Designing a nanobody against Legionella D-lyxose ketol-isomerase

The site on this enzyme poses a mixed chemical problem. Its strands expose isoleucine, leucine, valine and phenylalanine, with charged and polar groups close by. A binder has to cover the greasy surface without stranding those groups away from water. All structures and outcomes here come from a computer model, and real binding may differ.

Target: MDDSSFREIIAKDEDFLIFKLNIDKDTNLPNHKPKGQTTIIPIRGKGYLTKNGDKIEIKPGTAIGLTPNDTHCLVTETSLEVLVVEIL

Starting nanobody: QVQLVESGGGLVQPGGSLRLSCAASGSISSFLAVGWYRQAPGEQRESVASMFIKDYTYYADSVKGRFTISRDNAKNTVALQMNSLKPEDTAVYYCHAIELRKGDDVDYWGQGTQVTVSS

Predicted complex (target, then binder):
């Protein structure tokens, strides 16, 4: 599972963690609840995210917000690069 | 609700420069991210550069060292300085902004400005 994705830190301070996540084609990252408010910003590729049972398309130009009450899983259709902003 | 309007596109020779500007109809100083995407004919739209809260920046590998994103919060503008332009930079460039909200971040798009790099 971890071999199908790779994380690069862009910035981290006491308030924010910003990283790029690179995910291989045809990957299913399982459900989890985020610990804080999180925004997923797709920059290249496509797939979808299930948010509380709703399917949301992932493609460049879609910003997806998640709160601690949300559960989600992510499925890639191509290799996928996303920027992730976590508020700590 | 914020509206974004791009300007500064045009025709330029390889090696030239252009400065794109994006005017927002309201304050963007507290937005999670502001930035630029581009789309060439027949290709998927892709991120070019982003500026996050506290002015952390991201640049696509293809533009690093050539493009610089900046913003002026007092004027509600975001700029993209594009130097050493190549034919591969030919695309429609879109201003993009993300307003942070609890649970449902909201993103905004401009209508795009054409950049053509051709001899």
């Amino acid at each position: 599972m971890d071999d199908s994705s790779f994380r690069e830190i862009i910035a981290k301070d006491e308030d924010f963690l910003i990283f790029k996540l690179n995910i291989d084609k045809d990957t299913n990252l399982p459900n989890h609840k985020p610990k804080g408010q999180t925004t997923i910003i797709p920059i290249r590729g496509k797939g979808y995210l299930t948010k509380n049972g709703d399917k949301i398309e992932i493609k460049p130009g879609t910003a997806i917000g998640l709160t601690p009450n949300d559960t989600h899983c992510l499925v890639t259709e191509t290799s996928l690069e996303v920027l992730v902003v976590e508020i700590l | 609700q914020v509206q974004l309007v791009e300007s500064g596109g045009g025709l330029v020779q390889p090696g030239g420069s252009l400065r794109l500007s994006c005017a927002a109809s309201g304050s963007i100083s507290s937005f999670l991210a502001v930035g630029w995407y581009r789309q060439a004919p027949g290709e998927q739209r892709e991120s070019v550069a982003s500026m996050f809260i506290k002015d952390y920046t991201y640049y696509a590998d293809s533009v690093k060292g050539r493009f610089t994103i900046s913003r002026d919060n007092a004027k509600n503008t975001v700029a993209l300085q594009m130097n050493s332009l190549k034919p591969e930079d030919t695309a429609v460039y879109y201003c993009h902004a993300i307003e942070l909200r609890k649970g449902d971040d909201v993103d905004y798009w401009g209508q795009g400005t054409q950049v053509t790099v051709s001899s």

Residues are numbered sequentially along each chain, not by an antibody scheme. Each candidate is made from, and compared with, the best design so far, called the template. Substituted residues always belong to the binder.

1. What do Asp55Gly and Asp105Thr do together? Asp55 in CDR2 has no steady contact, while Asp105 in CDR3 hydrogen-bonds to target Thr39. Prediction: predicted affinity is higher, and this becomes the template. Thr105 rests on Thr39, and both it and binder Asp107 hydrogen-bond to the backbone of target Ala63. Gly55 makes no lasting contact. CDR3 may be better seated, though neither substitution is tested alone.

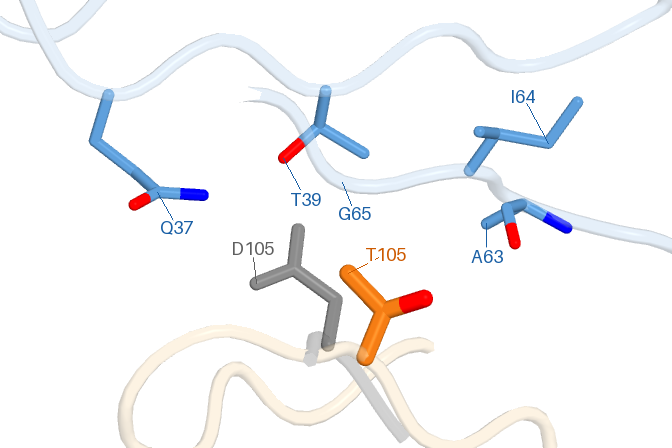
Asp105Thr near target Thr39 and Ala63, with the old side chain gray, the new one orange and target residues blue. Each close-up shows one of several predicted models, with close polar atoms joined by dashes; only those that persist from model to model count as bonds in the text.

2. How does Tyr58Ile fare? This CDR2 tyrosine lies against target Ile10, Ile43 and Leu83. Prediction: predicted affinity is much lower. Ile58 misses Ile43, and binder Ser47 loses its backbone hydrogen bond to that residue. Hydrophobicity without the ring's reach seems insufficient.

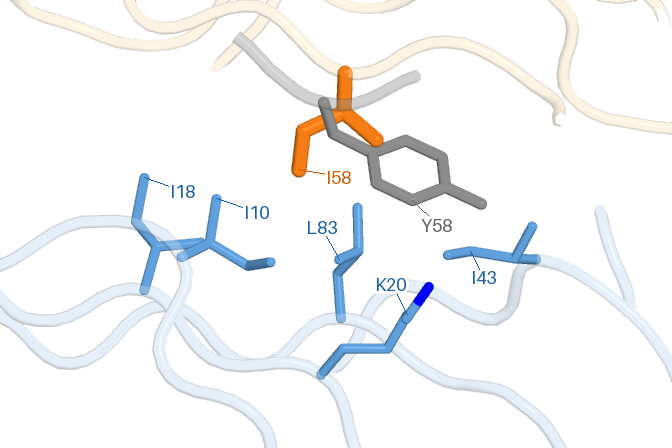
Tyr58Ile beside target Ile10, Ile43 and Leu83.

3. What if Phe52Tyr and Tyr58Phe move a hydroxyl within CDR2? Phe52 touches target Ile18 and Val85, and Tyr58 covers Ile10, Ile43 and Leu83. Prediction: the candidate comes out far behind. Tyr52 trades Val85 for Ile41 and Leu83, while Phe58 loses Ile10. Either change could be responsible.

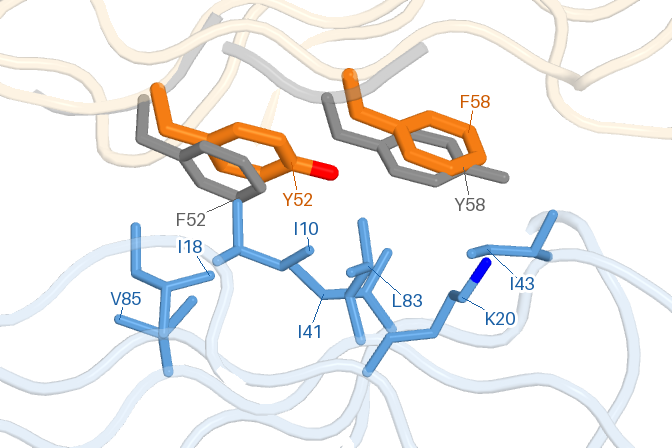
Phe52Tyr and Tyr58Phe among target Ile10, Ile18, Ile41, Leu83 and Val85.

4. What follows from Leu32Ser with Lys54Val? Leu32 in CDR1 touches target Thr39 and Val85. Lys54 in CDR2 lies on Phe16 and forms salt bridges with Asp13 and Asp15. Prediction: predicted affinity decreases sharply, and the nanobody docks differently. Ser32 hydrogen-bonds to Thr39 and Val54 meets Ile18. Losing both charge pairing and nonpolar bulk may unsettle the original pose.

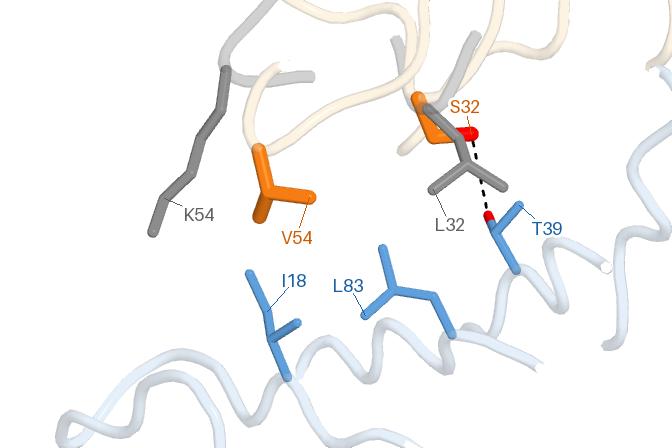
Lys54Val and Leu32Ser near target Ile18, Thr39 and Leu83, with the old binder overlaid on the new pose.

5. What does Phe52Tyr do alone? The template's ring sits on target Ile18 and Val85. Prediction: predicted affinity is far lower. Tyr52 contacts Ile41 and Leu83 instead, and binder Tyr56 loses its hydrogen bond to target Asp13. A hydroxyl probably suits this greasy patch poorly, which could also account for candidate 3.

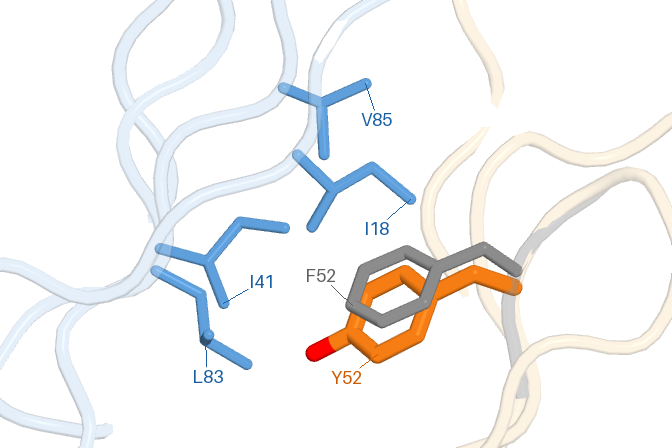
Phe52Tyr amid target Ile18, Ile41, Leu83 and Val85.

6. How do Tyr56Lys and Leu100Ile compare with the template? Tyr56 in CDR2 touches target Ala11 and Ile18 and hydrogen-bonds to Asp13. Leu100 in CDR3 only grazes Thr39 and Ile87. Prediction: the pair comes out behind. Lys56 lies along Ala11 and Phe16 without forming a salt bridge to Asp13, and Ile100 meets Gln37. The lost tyrosine contacts may matter, but the two effects are not separated.

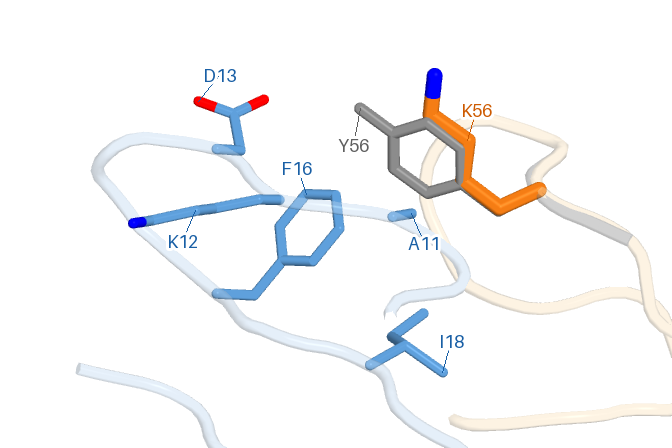
Tyr56Lys near target Ala11, Asp13, Phe16 and Ile18.

7. What is the effect of Ile53Glu? This CDR2 isoleucine leans on target Phe16. Prediction: predicted affinity decreases. Glu53 hardly reaches the ring. A carboxylate is probably a poor partner for an aromatic side chain flanked by aspartates.

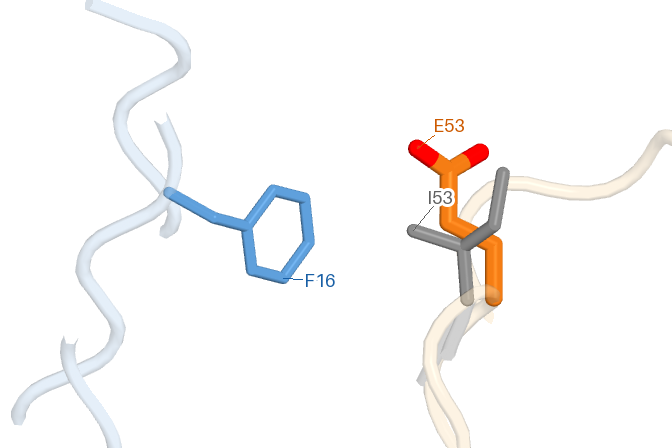
Ile53Glu next to target Phe16.

8. What happens with Thr105Pro? The threonine touches target Thr39 and hydrogen-bonds to the Ala63 backbone. Prediction: predicted affinity increases, making this the new template. Pro105 gives up the hydrogen bond but nestles against Thr39, Ala63, Ile64 and Gly65. Broader packing and a stiffer loop plausibly outweigh that loss.

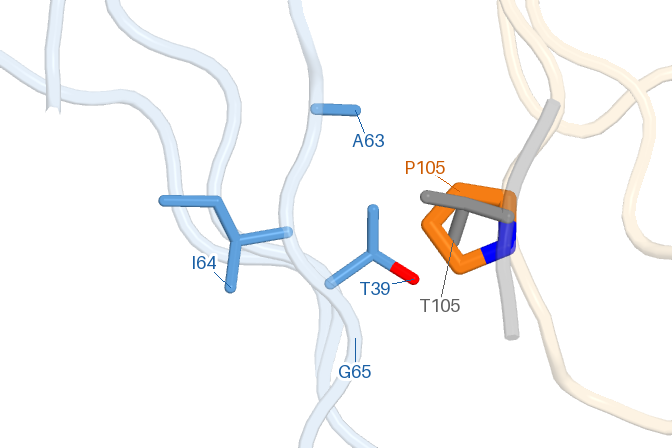
Thr105Pro against target Thr39, Ala63, Ile64 and Gly65.

9. How does CDR3 respond to Ile98Pro and Gly103Tyr? Ile98 contacts target Ile41 and Ala63, and the Gly103 backbone hydrogen-bonds to Gln37. Prediction: predicted affinity is lower. Tyr103 keeps that bond and adds packing on Gln37 and Thr67, but Pro98 only brushes the isoleucine's partners. Binder Trp109 also loses its hydrogen bond to the backbone of target Gly61, suggesting a less snug fit.

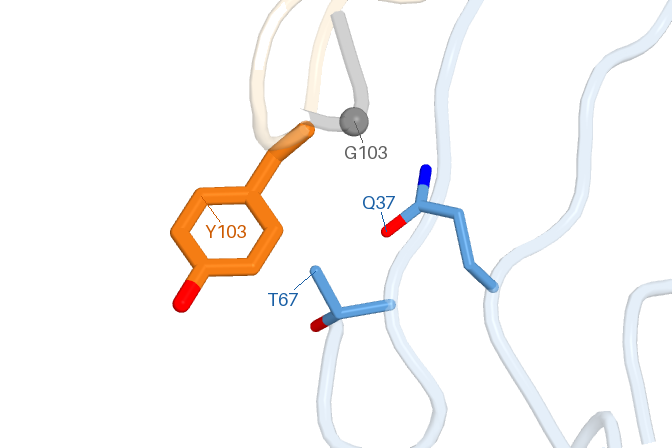
Gly103Tyr beside target Gln37 and Thr67.

10. What about Tyr58Val with Asp107Leu? Tyr58 spans target Ile10, Ile43 and Leu83. Asp107 in CDR3 touches Thr62 and hydrogen-bonds to the Ala63 backbone. Prediction: this candidate finishes behind the template. Leu107 retains the packing but has no hydrogen-bonding side chain. Val58, like isoleucine earlier, falls short of Ile43, a likely part of the cost.

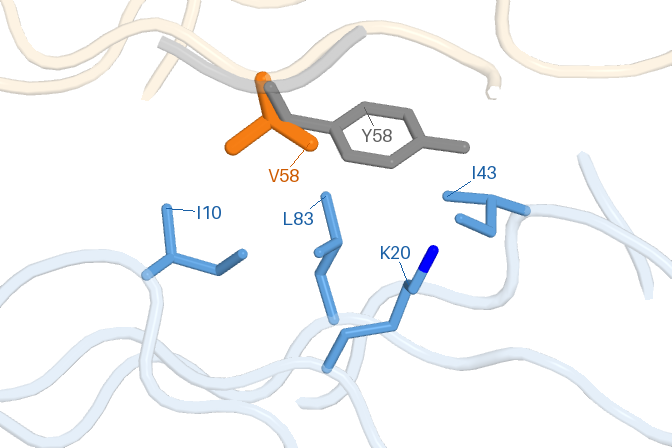
Tyr58Val near target Ile10, Ile43 and Leu83.

11. Where do Phe52Val and Asp107Lys lead? Phe52 now covers target Ile18, Leu83 and Val85, while Asp107 sits against Thr62 and Ala63. Prediction: predicted affinity decreases greatly. Val52 keeps only Ile18, and Lys107 adds Gly61 but loses the hydrogen bond to Ala63. The salt bridge from binder Glu46 to target Arg44 also disappears, so the disturbance seems to spread.

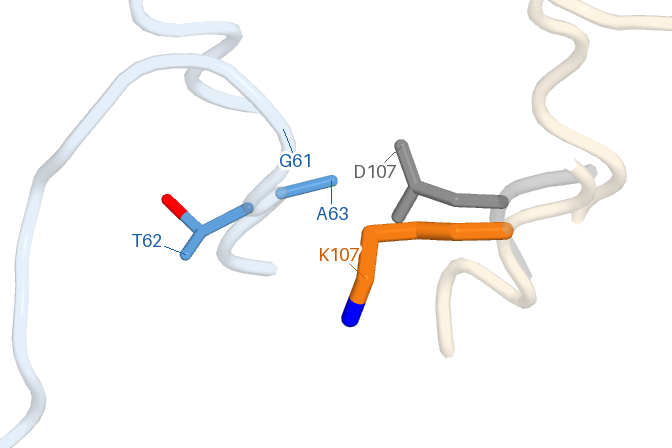
Asp107Lys alongside target Gly61, Thr62 and Ala63.

12. What results from Leu32Tyr and Lys54Pro? Leu32 rests on target Thr39 and Val85, and Lys54 pairs with Asp13 and Asp15. Prediction: the candidate falls far behind. Tyr32 keeps the leucine's partners and hydrogen-bonds to Thr39, whereas Pro54 touches only Phe16. The missing salt bridges are the likeliest cause, although the lysine is never replaced alone.

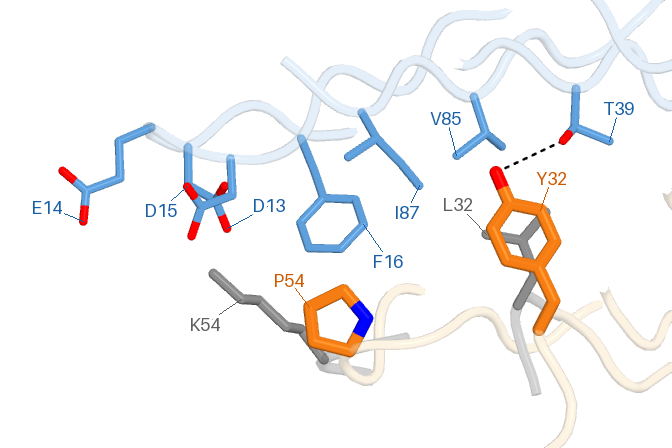
Leu32Tyr and Lys54Pro near target Asp13, Asp15, Phe16, Thr39 and Val85.

13. What comes of Ile53Val with Gly103Asn? Ile53 contacts target Phe16, and Gly103 bonds through its backbone to Gln37. Prediction: predicted affinity is about the same, so the template stays. Both interactions persist, and Asn103 also lies against Gln37 and Thr67. Added contact need not bring an advantage.

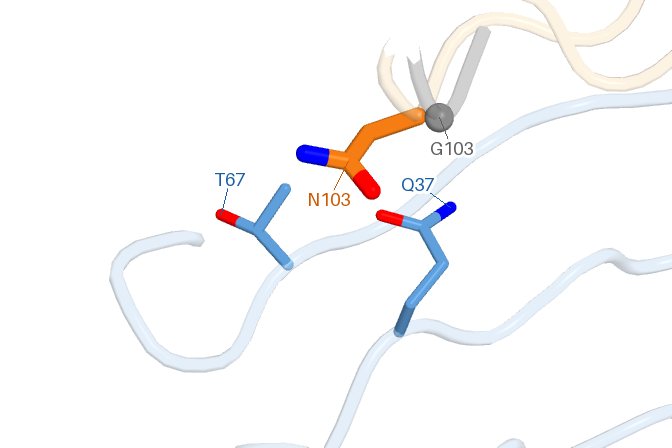
Gly103Asn beside target Gln37 and Thr67.

14. How do Leu32Phe and Tyr58Asn perform? Leu32 meets target Thr39 and Val85, and Tyr58 meets Ile10, Ile43 and Leu83. Prediction: predicted affinity is lower. Phe32 preserves the leucine's contacts. Asn58 hydrogen-bonds to Lys20 but leaves both isoleucines, and the polar bond probably cannot repay the lost packing.

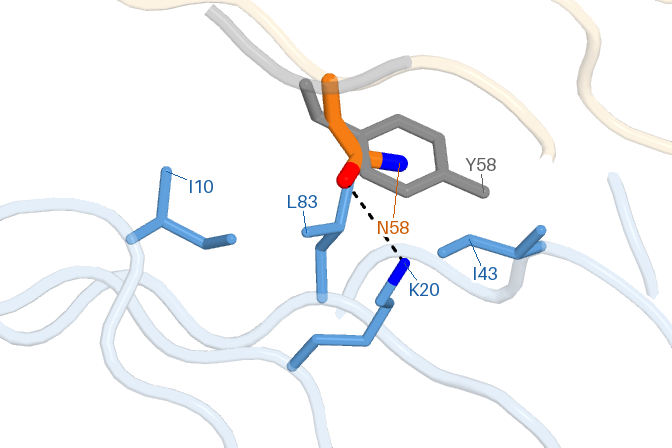
Tyr58Asn among target Ile10, Lys20, Ile43 and Leu83.

15. What changes with Tyr56His and Asp107Val? Tyr56 hydrogen-bonds to target Asp13, and Asp107 to the Ala63 backbone. Prediction: the candidate comes out roughly level and is not kept. His56 lies on Ala11 and Phe16, and Val107 on Ala63. Both hydrogen bonds go, so neither appears essential, though a new one from binder His96 to the backbone of target Gly61 may compensate.

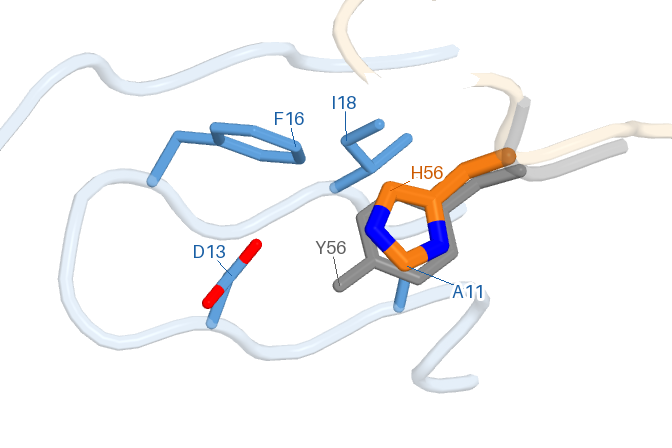
Tyr56His near target Ala11, Asp13, Phe16 and Ile18.

16. What do Ile53Pro and Glu99Arg do? Ile53 touches target Phe16, while Glu99 in CDR3 has no lasting contact. Prediction: the candidate comes out ahead and becomes the template. Pro53 stays on Phe16, Arg99 has no steady partner, and binder Lys54 gains packing against target Asp15. The contacts explain little here. A stiffer CDR2 or reduced negative charge might contribute.

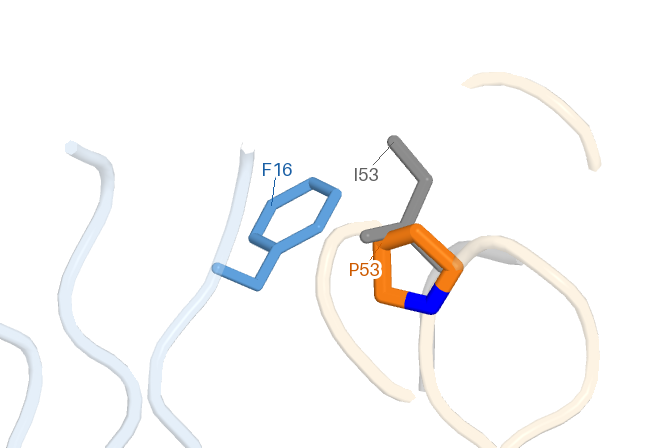
Ile53Pro next to target Phe16.

17. Does Leu32Ile make a difference? The leucine lies on target Thr39 and Val85. Prediction: predicted affinity is essentially unchanged, and leucine stays. Ile32 keeps Val85 and exchanges Thr39 for Ile87, apparently an even trade.

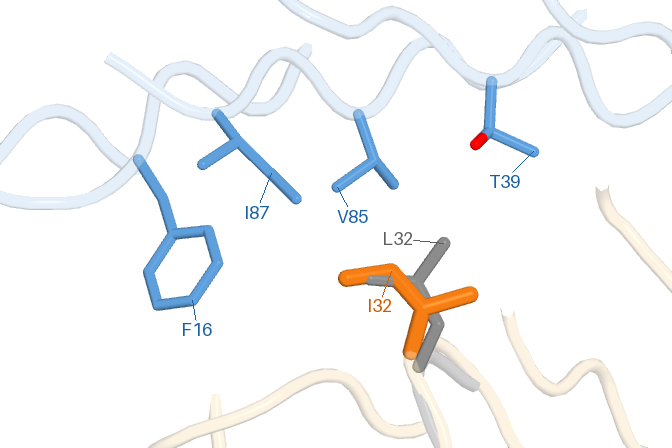
Leu32Ile near target Thr39, Val85 and Ile87.

18. What does Phe52Val do by itself? The ring covers target Ile18, Leu83 and Val85. Prediction: predicted affinity decreases. Val52 reaches only Ile18, and binder Tyr56 loses its hold on Asp13 and Ile18. The phenylalanine seems both to fill the patch and to support its neighbor.

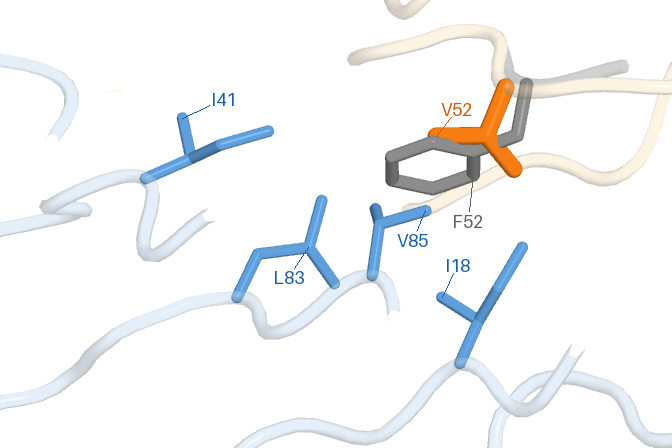
Phe52Val amid target Ile18, Leu83 and Val85.

The best design overall is candidate 16, which differs from the start by Ile53Pro, Asp55Gly, Glu99Arg and Asp105Pro. Its predicted affinity is much higher than the starting nanobody's, and its interface is modelled with confidence.

Final nanobody: QVQLVESGGGLVQPGGSLRLSCAASGSISSFLAVGWYRQAPGEQRESVASMFPKGYTYYADSVKGRFTISRDNAKNTVALQMNSLKPEDTAVYYCHAIRLRKGDPVDYWGQGTQVTVSS

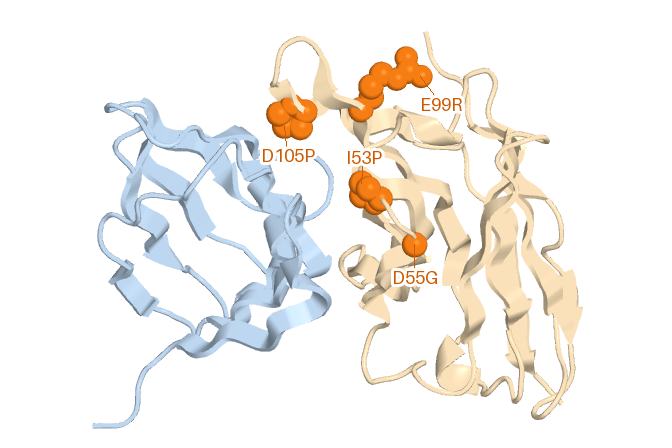
The final complex, with the target pale blue, the binder pale orange and side chains that differ from the start as orange spheres.

Against this target, the predictions favor aromatic cover of the greasy strands: binder Phe52 over target Ile18, Leu83 and Val85, and Tyr58 over Ile10, Ile43 and Leu83. They favor proline at 105 against target Thr39 and Ala63 to Gly65, and a compact nonpolar residue at 53 against Phe16. On evidence from paired substitutions, they also favor keeping Lys54 beside target Asp13 and Asp15, and Ile98 on Ile41 and Ala63. Binder position 32 accepts leucine or isoleucine, and 56, 103 and 107 show some latitude. The predictions argue against smaller side chains at 52 or 58, a hydroxyl at 52, an acid at 53 and loss of the positive charge at 54.